An antibody Fv against the EIIB domain of a Staphylococcus haemolyticus sugar transporter

The surface covered by this Fv was largely helical, with neighbouring loops and a short piece of strand. It belonged to the EIIB type-1 domain of the MurNAc-GlcNAc-specific PTS EIIBC component from Staphylococcus haemolyticus. All structures were predicted, and every outcome came from scoring their interfaces, not from measurement.

Target sequence: QQLAHHILDAVGGIDNVDNIIHCMTRVRLKINNETQVDYPKLKNIEGVLGVIQDERLQIVVGPGTVNEVSAEMVKLSGVQLGE

Starting Fv: VH: EVTLKESGPALVKPTQTLTLTCTFSGFSLSIKRMSFGWIRQPPGKALEWLANINHNGRKFYNPSLKNRLTISKDTSKNQVVLTMTNMDPVDTATYYCARRSLKGLDVWGQGTMVTVSS VL: DIQMTQSPSSLSASVGDRVTITCLASEDINGYLAWYQQKPGKAPKLLIYAADNLESGVPSRFSGSGSGTDYTLTISSLQPEDFATYYCQQYYIMISTFGGGTKVEIK

This is the structural model for those sequences.
Amino acid sequence: QQLAHHILDAVGGIDNVDNIIHCMTRVRLKINNETQVDYPKLKNIEGVLGVIQDERLQIVVGPGTVNEVSAEMVKLSGVQLGE
Amino acid sequence: EVTLKESGPALVKPTQTLTLTCTFSGFSLSIKRMSFGWIRQPPGKALEWLANINHNGRKFYNPSLKNRLTISKDTSKNQVVLTMTNMDPVDTATYYCARRSLKGLDVWGQGTMVTVSS
Amino acid sequence: DIQMTQSPSSLSASVGDRVTITCLASEDINGYLAWYQQKPGKAPKLLIYAADNLESGVPSRFSGSGSGTDYTLTISSLQPEDFATYYCQQYYIMISTFGGGTKVEIK
Repeated sequence: QQLAHHILDAVGGIDNVDNIIHCMTRVRLKINNETQVDYPKLKNIEGVLGVIQDERLQIVVGPGTVNEVSAEMVKLSGVQLGE
Repeated sequence: EVTLKESGPALVKPTQTLTLTCTFSGFSLSIKRMSFGWIRQPPGKALEWLANINHNGRKFYNPSLKNRLTISKDTSKNQVVLTMTNMDPVDTATYYCARRSLKGLDVWGQGTMVTVSS
Repeated sequence: DIQMTQSPSSLSASVGDRVTITCLASEDINGYLAWYQQKPGKAPKLLIYAADNLESGVPSRFSGSGSGTDYTLTISSLQPEDFATYYCQQYYIMISTFGGGTKVEIK
């Protein structure tokens, strides 16, 4: 339920997300301030299958949920989907 | 610790443009990464959402009022500004600014009463 | 637009009563519903966010519930300071909407 809300909360709130894109199984977030990301909390969210710290913060959620989670994040944050 | 205060004219004549300013004060002194909204309430009536501006500067307006509203942030002054054109007596209301987060509108200003009359 | 229908528009109750206020959304808002309390002459105050999360400093007699389109604010034992007008708000999408309000009065 509310997976998008929990992810956004764990990464420092909507104000800390500049941009959202997704792949087949991952949501990829451009993070403003890495120190505001609560990695233990993020990794413990039910529905988060993995977290990869790269140029973007990548959150693995699985192929059946990634589109819905990404769309919900865009609605809550008002951030444009895409580059 | 965090406060918002609305300011602007108490009286506006019909057809004039209303400009309202919301000033943010708090421990963190920058609104650059914050999202804000404006809400109004006619006397004795329900709250009506007017506009939001998000942390990336994207703007969202009440569709029924979209052609009359402009919202902006002035980060150098820690201010959020709402402009509403072509004022009419039906626009008489208390106008509030508020901060938007994952909690909805978690900090509100005290409101400023705007009367539209000849 | 997502329309919010709040009921009742007013109610009368006694101190100690259990009070229930409902909001119906015109489409699924996935629990992104806030409740506000407003006393005469004052700005609204956030009580509950994300349907069932109590804001800091709000007494535990307030609770929220619901999912999908149907949401409820409950005051388990009404106190004198709870006589106010209550508003729901969906913030699921950036174009936000409020319910019409519920005035809670002393019986």

Binder residues carry H: for the heavy chain or L: for the light chain, and target residues have no prefix. Numbering is sequential along each chain. Each variant was compared with the baseline, the best design up to that point.

The first variant, L:N30H, replaced a CDR-L1 asparagine that hydrogen-bonded to E72 and, through its backbone, to Q2. Predicted binding was essentially unchanged, and the baseline stayed. Histidine kept the E72 bond but lost the one to Q2, suggesting that the latter mattered little.

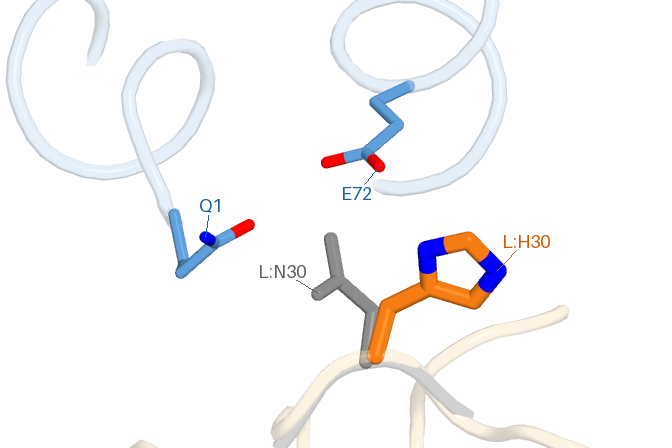
L:N30H near Q1 and E72, with the old side chain gray, the new one orange and target residues blue. In every panel, a dashed line is a polar contact in that particular model; a bond that most other predictions lack is treated as absent in the text.

In CDR-H2, H:H55N replaced a histidine that bonded to the backbone of I14 and V17 and lay against D15. Predicted affinity decreased. Asparagine made the same contacts, but H:R33 lost its D18 salt bridge and D15 backbone bond, and H:R58 its bond to G78. Other contacts formed around D15 and N32, so the ring may have helped set how these loops sat.

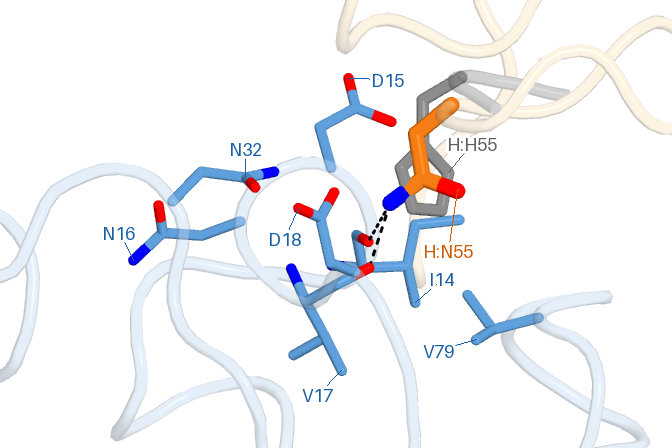
H:H55N beside I14, D15, V17 and D18.

H:F60D put a carboxylate in place of a CDR-H2 ring that only grazed G78. The variant scored about level with the baseline and was not kept. Aspartate found no stable partner, consistent with a peripheral position.

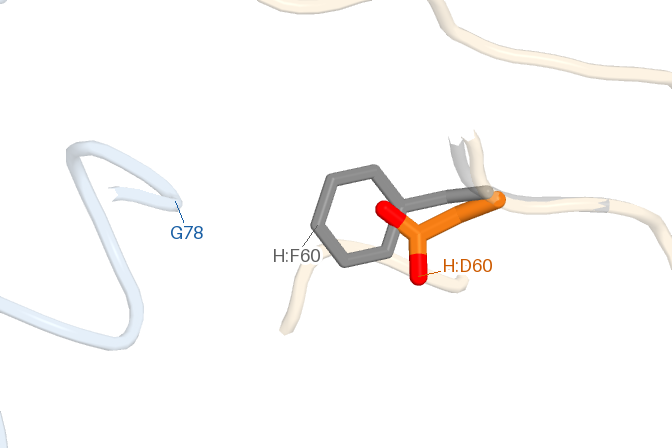
H:F60D with G78.

Next came H:K103R, L:N30S and L:G31S together. The CDR-H3 lysine had no lasting contact, both CDR-L1 residues bonded to Q2 through their backbones, and L:N30 also bonded to E72. Predicted binding held steady, leaving the baseline in place. The arginine stayed unengaged and the Q2 bonds disappeared, while L:S30 still reached E72, which may have sufficed.

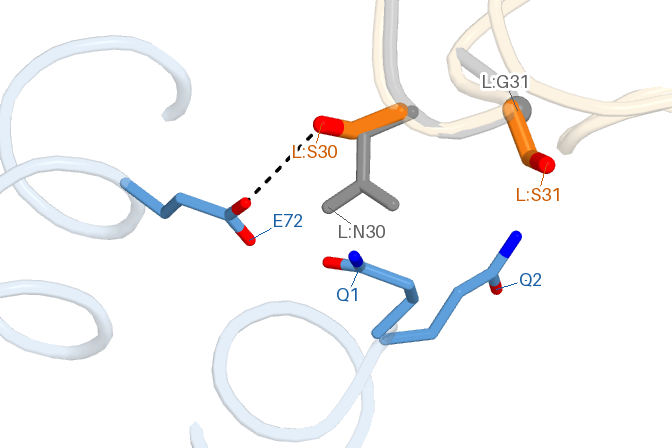
L:N30S and L:G31S near Q1, Q2 and E72.

L:I93F enlarged a CDR-L3 side chain resting on K75. It was probably inferior by the score. Phenylalanine still met K75, and the heavy chain gained contacts with V79 and H5, while CDR-L1 let go of Q2. Similar losses had been tolerated before, so the contacts offered no clear explanation.

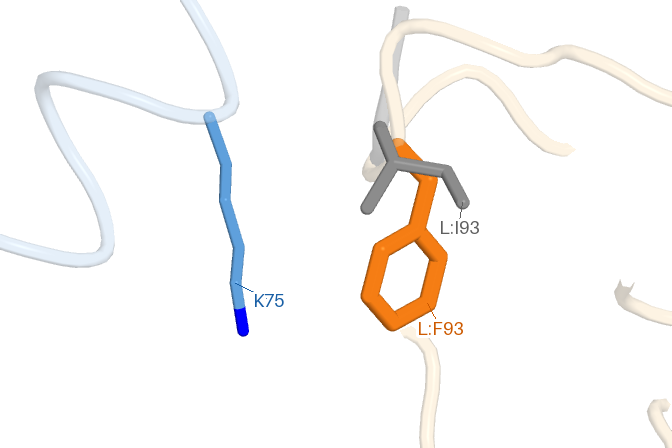
L:I93F with K75.

H:F60Q exchanged the ring skimming G78 for a neutral amide. Predicted binding was probably reduced. Like aspartate, glutamine made no persistent contact, and why the two fared differently remained unclear.

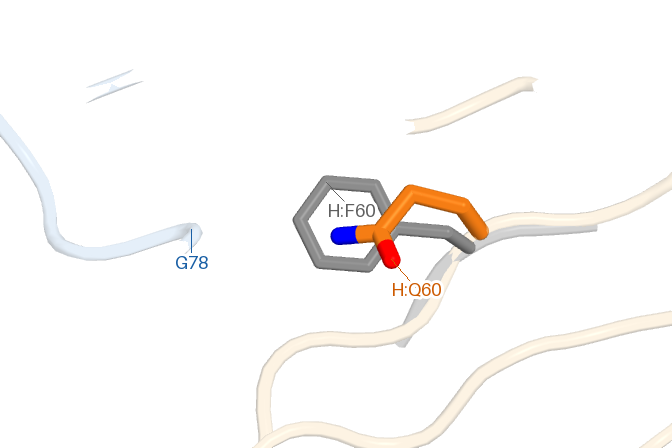
H:F60Q with G78.

H:N56Q added a methylene to the CDR-H2 asparagine that bonded to the D18 backbone. Predicted affinity increased greatly, and this variant became the baseline. Glutamine preserved the bond and also packed against V79. Its extra length presumably let it cover a nonpolar neighbour while keeping its amide paired.

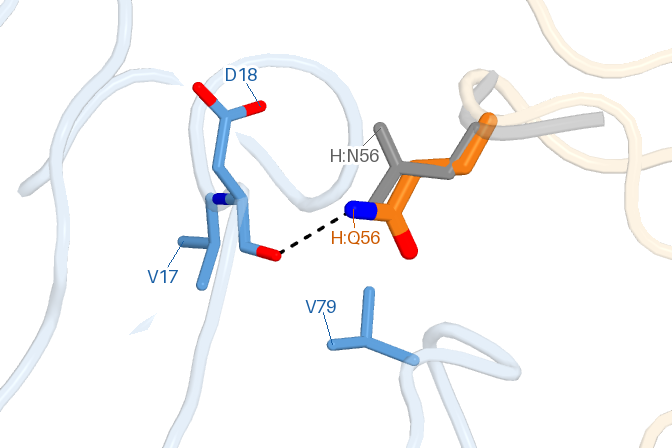
H:N56Q beside V17, D18 and V79.

H:L29S and H:I31L changed two CDR-H1 residues that had no steady hold on the target. The pair was slightly superior by the score and was carried forward. H:S29 hydrogen-bonded to Q36, H:L31 remained unengaged, and packing increased elsewhere at Q80 and E72. The new hydroxyl may have helped, but neither replacement was tested alone.

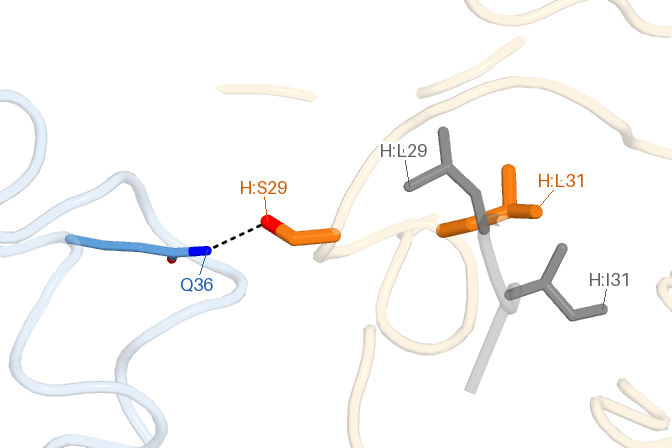
H:L29S and H:I31L near Q36, with the old binder laid onto the new pose.

The following variant combined the reversions H:S29L and H:L31I with H:G57D in CDR-H2. Of the outgoing residues, only the serine had a regular partner, Q36. Predicted binding was about the same, so the baseline kept H:S29 and H:L31. None of the incoming residues engaged the target, suggesting that the Q36 bond was worth little, unless the aspartate indirectly offset its loss.

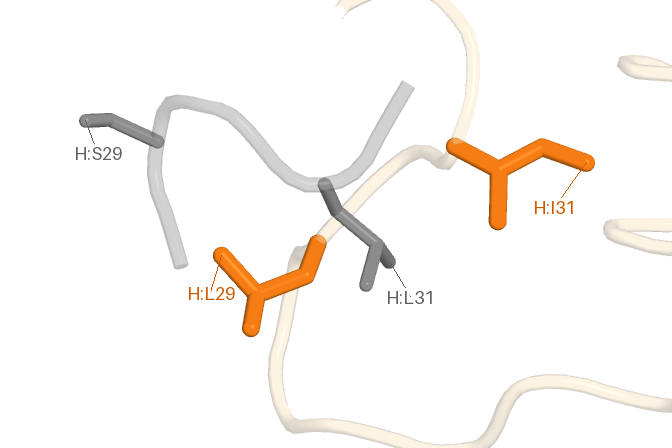
H:S29L and H:L31I, with the old binder laid onto the new pose.

H:S35N, L:N30Q and L:Y92T touched three loops. In the baseline, the CDR-H1 serine bonded to D15, the asparagine bonded to Q1, Q2 and E72, and the CDR-L3 tyrosine leaned on E72 and K75. Predicted binding improved slightly, and all three entered the baseline. L:Q30 kept the Q2 and E72 bonds and packed against E72, whereas H:N35 and L:T92 made only glancing contact. L:Y91 now met L76 and L:M94 met S77. The smaller threonine perhaps let CDR-L3 settle closer, though no single replacement could be credited.

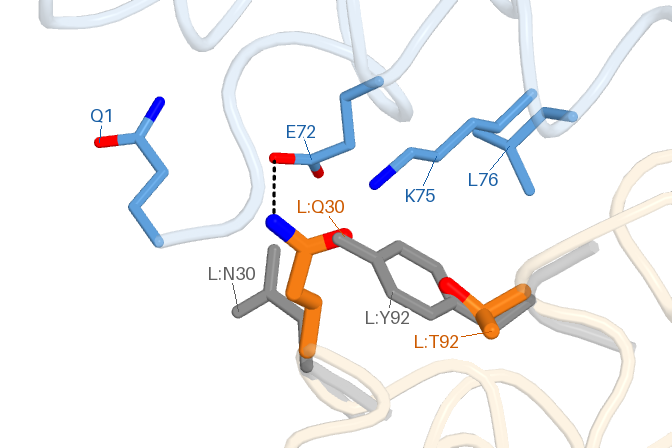
L:N30Q and L:Y92T with Q1, E72, K75 and L76.

L:Y32M replaced a CDR-L1 tyrosine that lay across Q2, H5 and L76 and bonded to E72 and the H5 backbone. There was no appreciable change in predicted affinity, and tyrosine stayed. Methionine reproduced the packing without those bonds, while H:L102 and L:M94 gained backbone bonds to H5 and K75, respectively. Nonpolar bulk seemed the main requirement here.

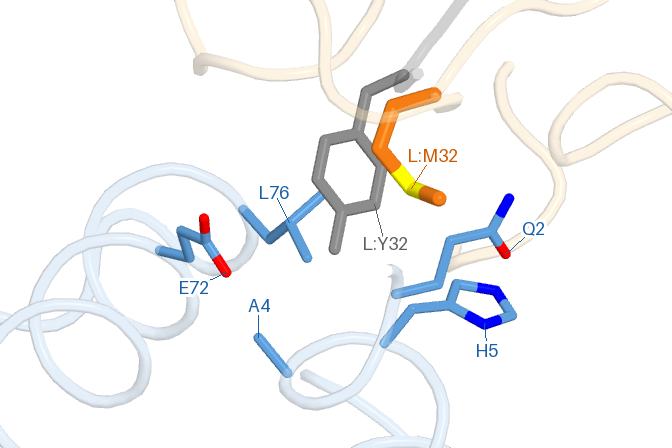
L:Y32M among Q2, H5, E72 and L76.

Another variant joined H:H55N with L:Q30S and L:T92F. The histidine held the I14 and V17 backbone, the glutamine engaged Q2 and E72, and the threonine brushed K75 and L76. Predicted binding was reduced. H:N55 added a D15 backbone bond and L:F92 rested on K75, but L:S30 scarcely reached the target and CDR-L1 loosened from Q2 and H5. The result matched that of H:H55N alone, although the light-chain replacements may have contributed.

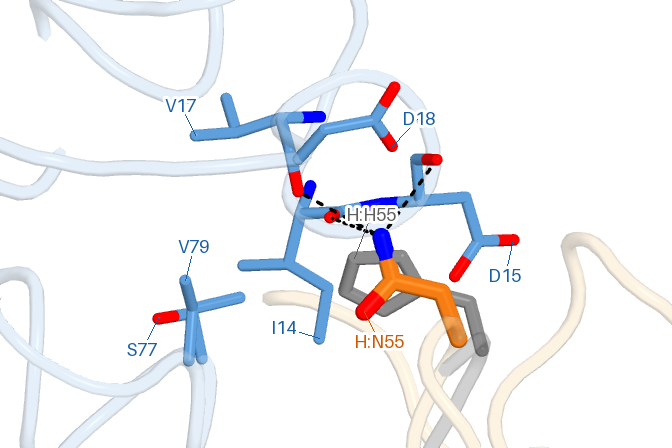
H:H55N with I14, D15, V17, D18 and S77.

H:R33E, H:N35S and H:H55N were then combined. The CDR-H1 arginine had paired with D18, bonded to the D15 backbone and lain against N32. H:N35 had grazed I14, D15 and S77, and H:H55 had its usual backbone bonds. This variant was inferior by the score. H:S35 bonded to D15 and H:N55 to the D15 and V17 backbone, but H:E33 merely brushed D15. Glutamate probably suited this acidic patch poorly, though its effect could not be separated from losing the histidine.

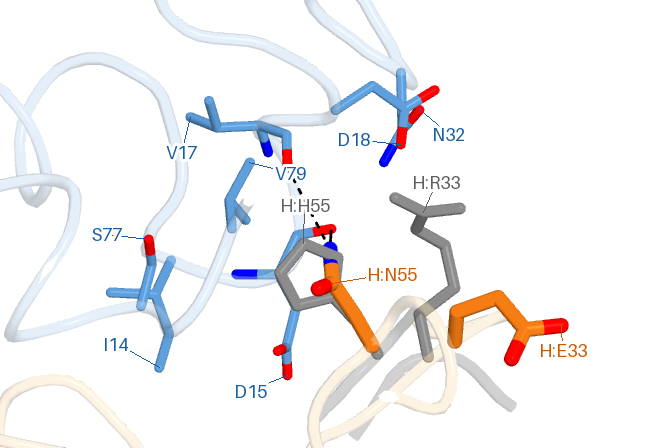
H:H55N and H:R33E near D15, V17, D18 and N32.

H:L102I moved the branch point of a CDR-H3 side chain nestled against L8, D9 and I14. Predicted affinity fell. Isoleucine kept L8 and I14 but traded D9 for H5. Because the two isomers are similarly hydrophobic, shape was the likely cause.

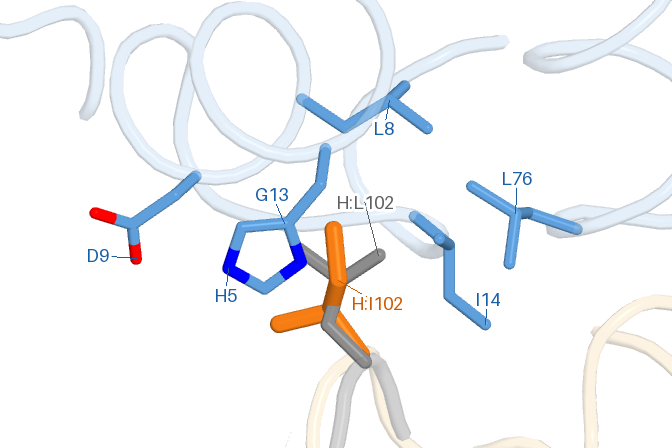
H:L102I among H5, L8, D9 and I14.

H:Q56I came with L:Q30Y and L:A50Q. H:Q56 had bonded to the D18 backbone and covered D18 and V79, L:Q30 had engaged Q2 and E72, and the CDR-L2 alanine had just reached Q2 and H5. Predicted binding was sharply reduced. Isoleucine retained V79 but had no polar group for D18, and tyrosine lost E72. L:Q50 bonded to H5 while L:Y32 lost its own bond there. The missing D18 and E72 bonds plausibly mattered, but their shares were unresolved.

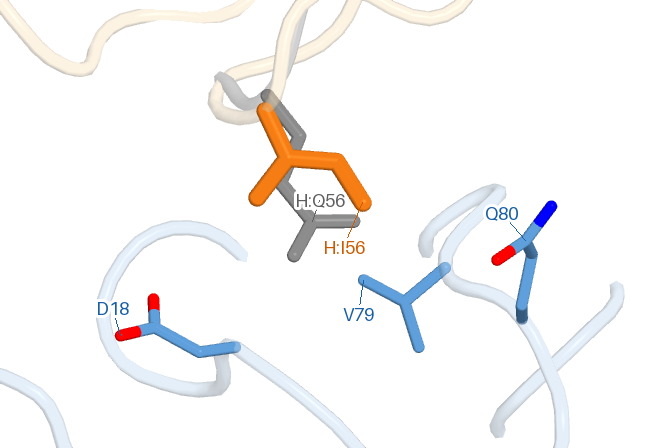
H:Q56I beside D18, V79 and Q80.

L:Y49S and L:T92E replaced a framework tyrosine at the edge of H5 and the threonine lightly touching K75 and L76. The result was a decrease in predicted affinity. Serine made no steady contact. Glutamate formed a salt bridge with K75 but also pressed close to E72, and L:Y91 came off L76. Charge repulsion may have outweighed the new ion pair, although the serine could also have cost something.

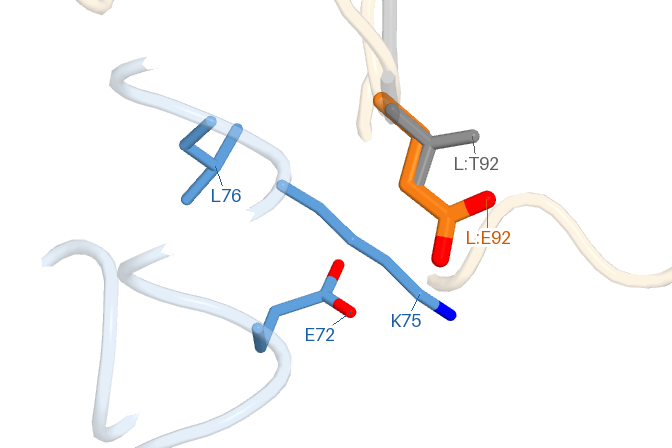
L:T92E with E72, K75 and L76.

The best design overall carried H:L29S, H:I31L, H:S35N, H:N56Q, L:N30Q and L:Y92T. It was far superior to the start by the score, and its interface was predicted with confidence.

Final Fv: VH: EVTLKESGPALVKPTQTLTLTCTFSGFSSSLKRMNFGWIRQPPGKALEWLANINHQGRKFYNPSLKNRLTISKDTSKNQVVLTMTNMDPVDTATYYCARRSLKGLDVWGQGTMVTVSS VL: DIQMTQSPSSLSASVGDRVTITCLASEDIQGYLAWYQQKPGKAPKLLIYAADNLESGVPSRFSGSGSGTDYTLTISSLQPEDFATYYCQQYTIMISTFGGGTKVEIK

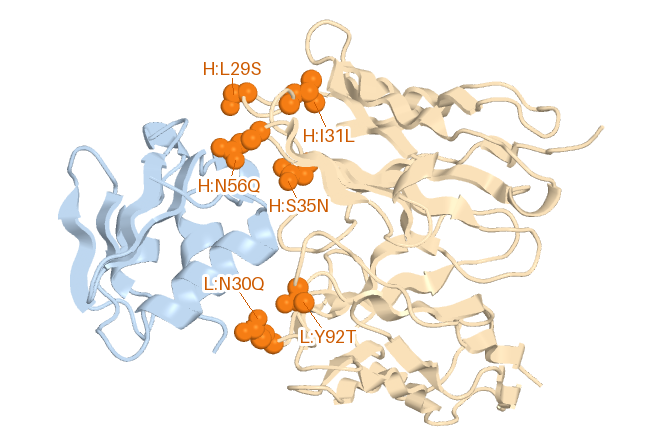
The whole final complex, with the target pale blue, the binder pale orange and side chains that differ from the start as orange spheres.

The predictions favored a CDR-H2 that hydrogen-bonded to exposed target backbone. The clearest gain was glutamine at H:56, polar enough for the D18 backbone and long enough for V79. Histidine was preferred to asparagine at H:55, and leucine to isoleucine at H:102. The best model also kept H:R33 against acidic D18, with H:N54, H:R58 and H:R100 holding the backbone from L76 to V79, though those three were never varied.

On the light chain, the predictions accepted a hydrogen-bond donor reaching E72 at L:30, a bulky tyrosine or methionine at L:32 and a small neutral residue at L:92, and they probably preferred isoleucine to phenylalanine at L:93. On evidence from combined replacements only, they argued against a purely nonpolar side chain at H:56 and against acidic residues at H:33 or L:92, where the target already presented carboxylates.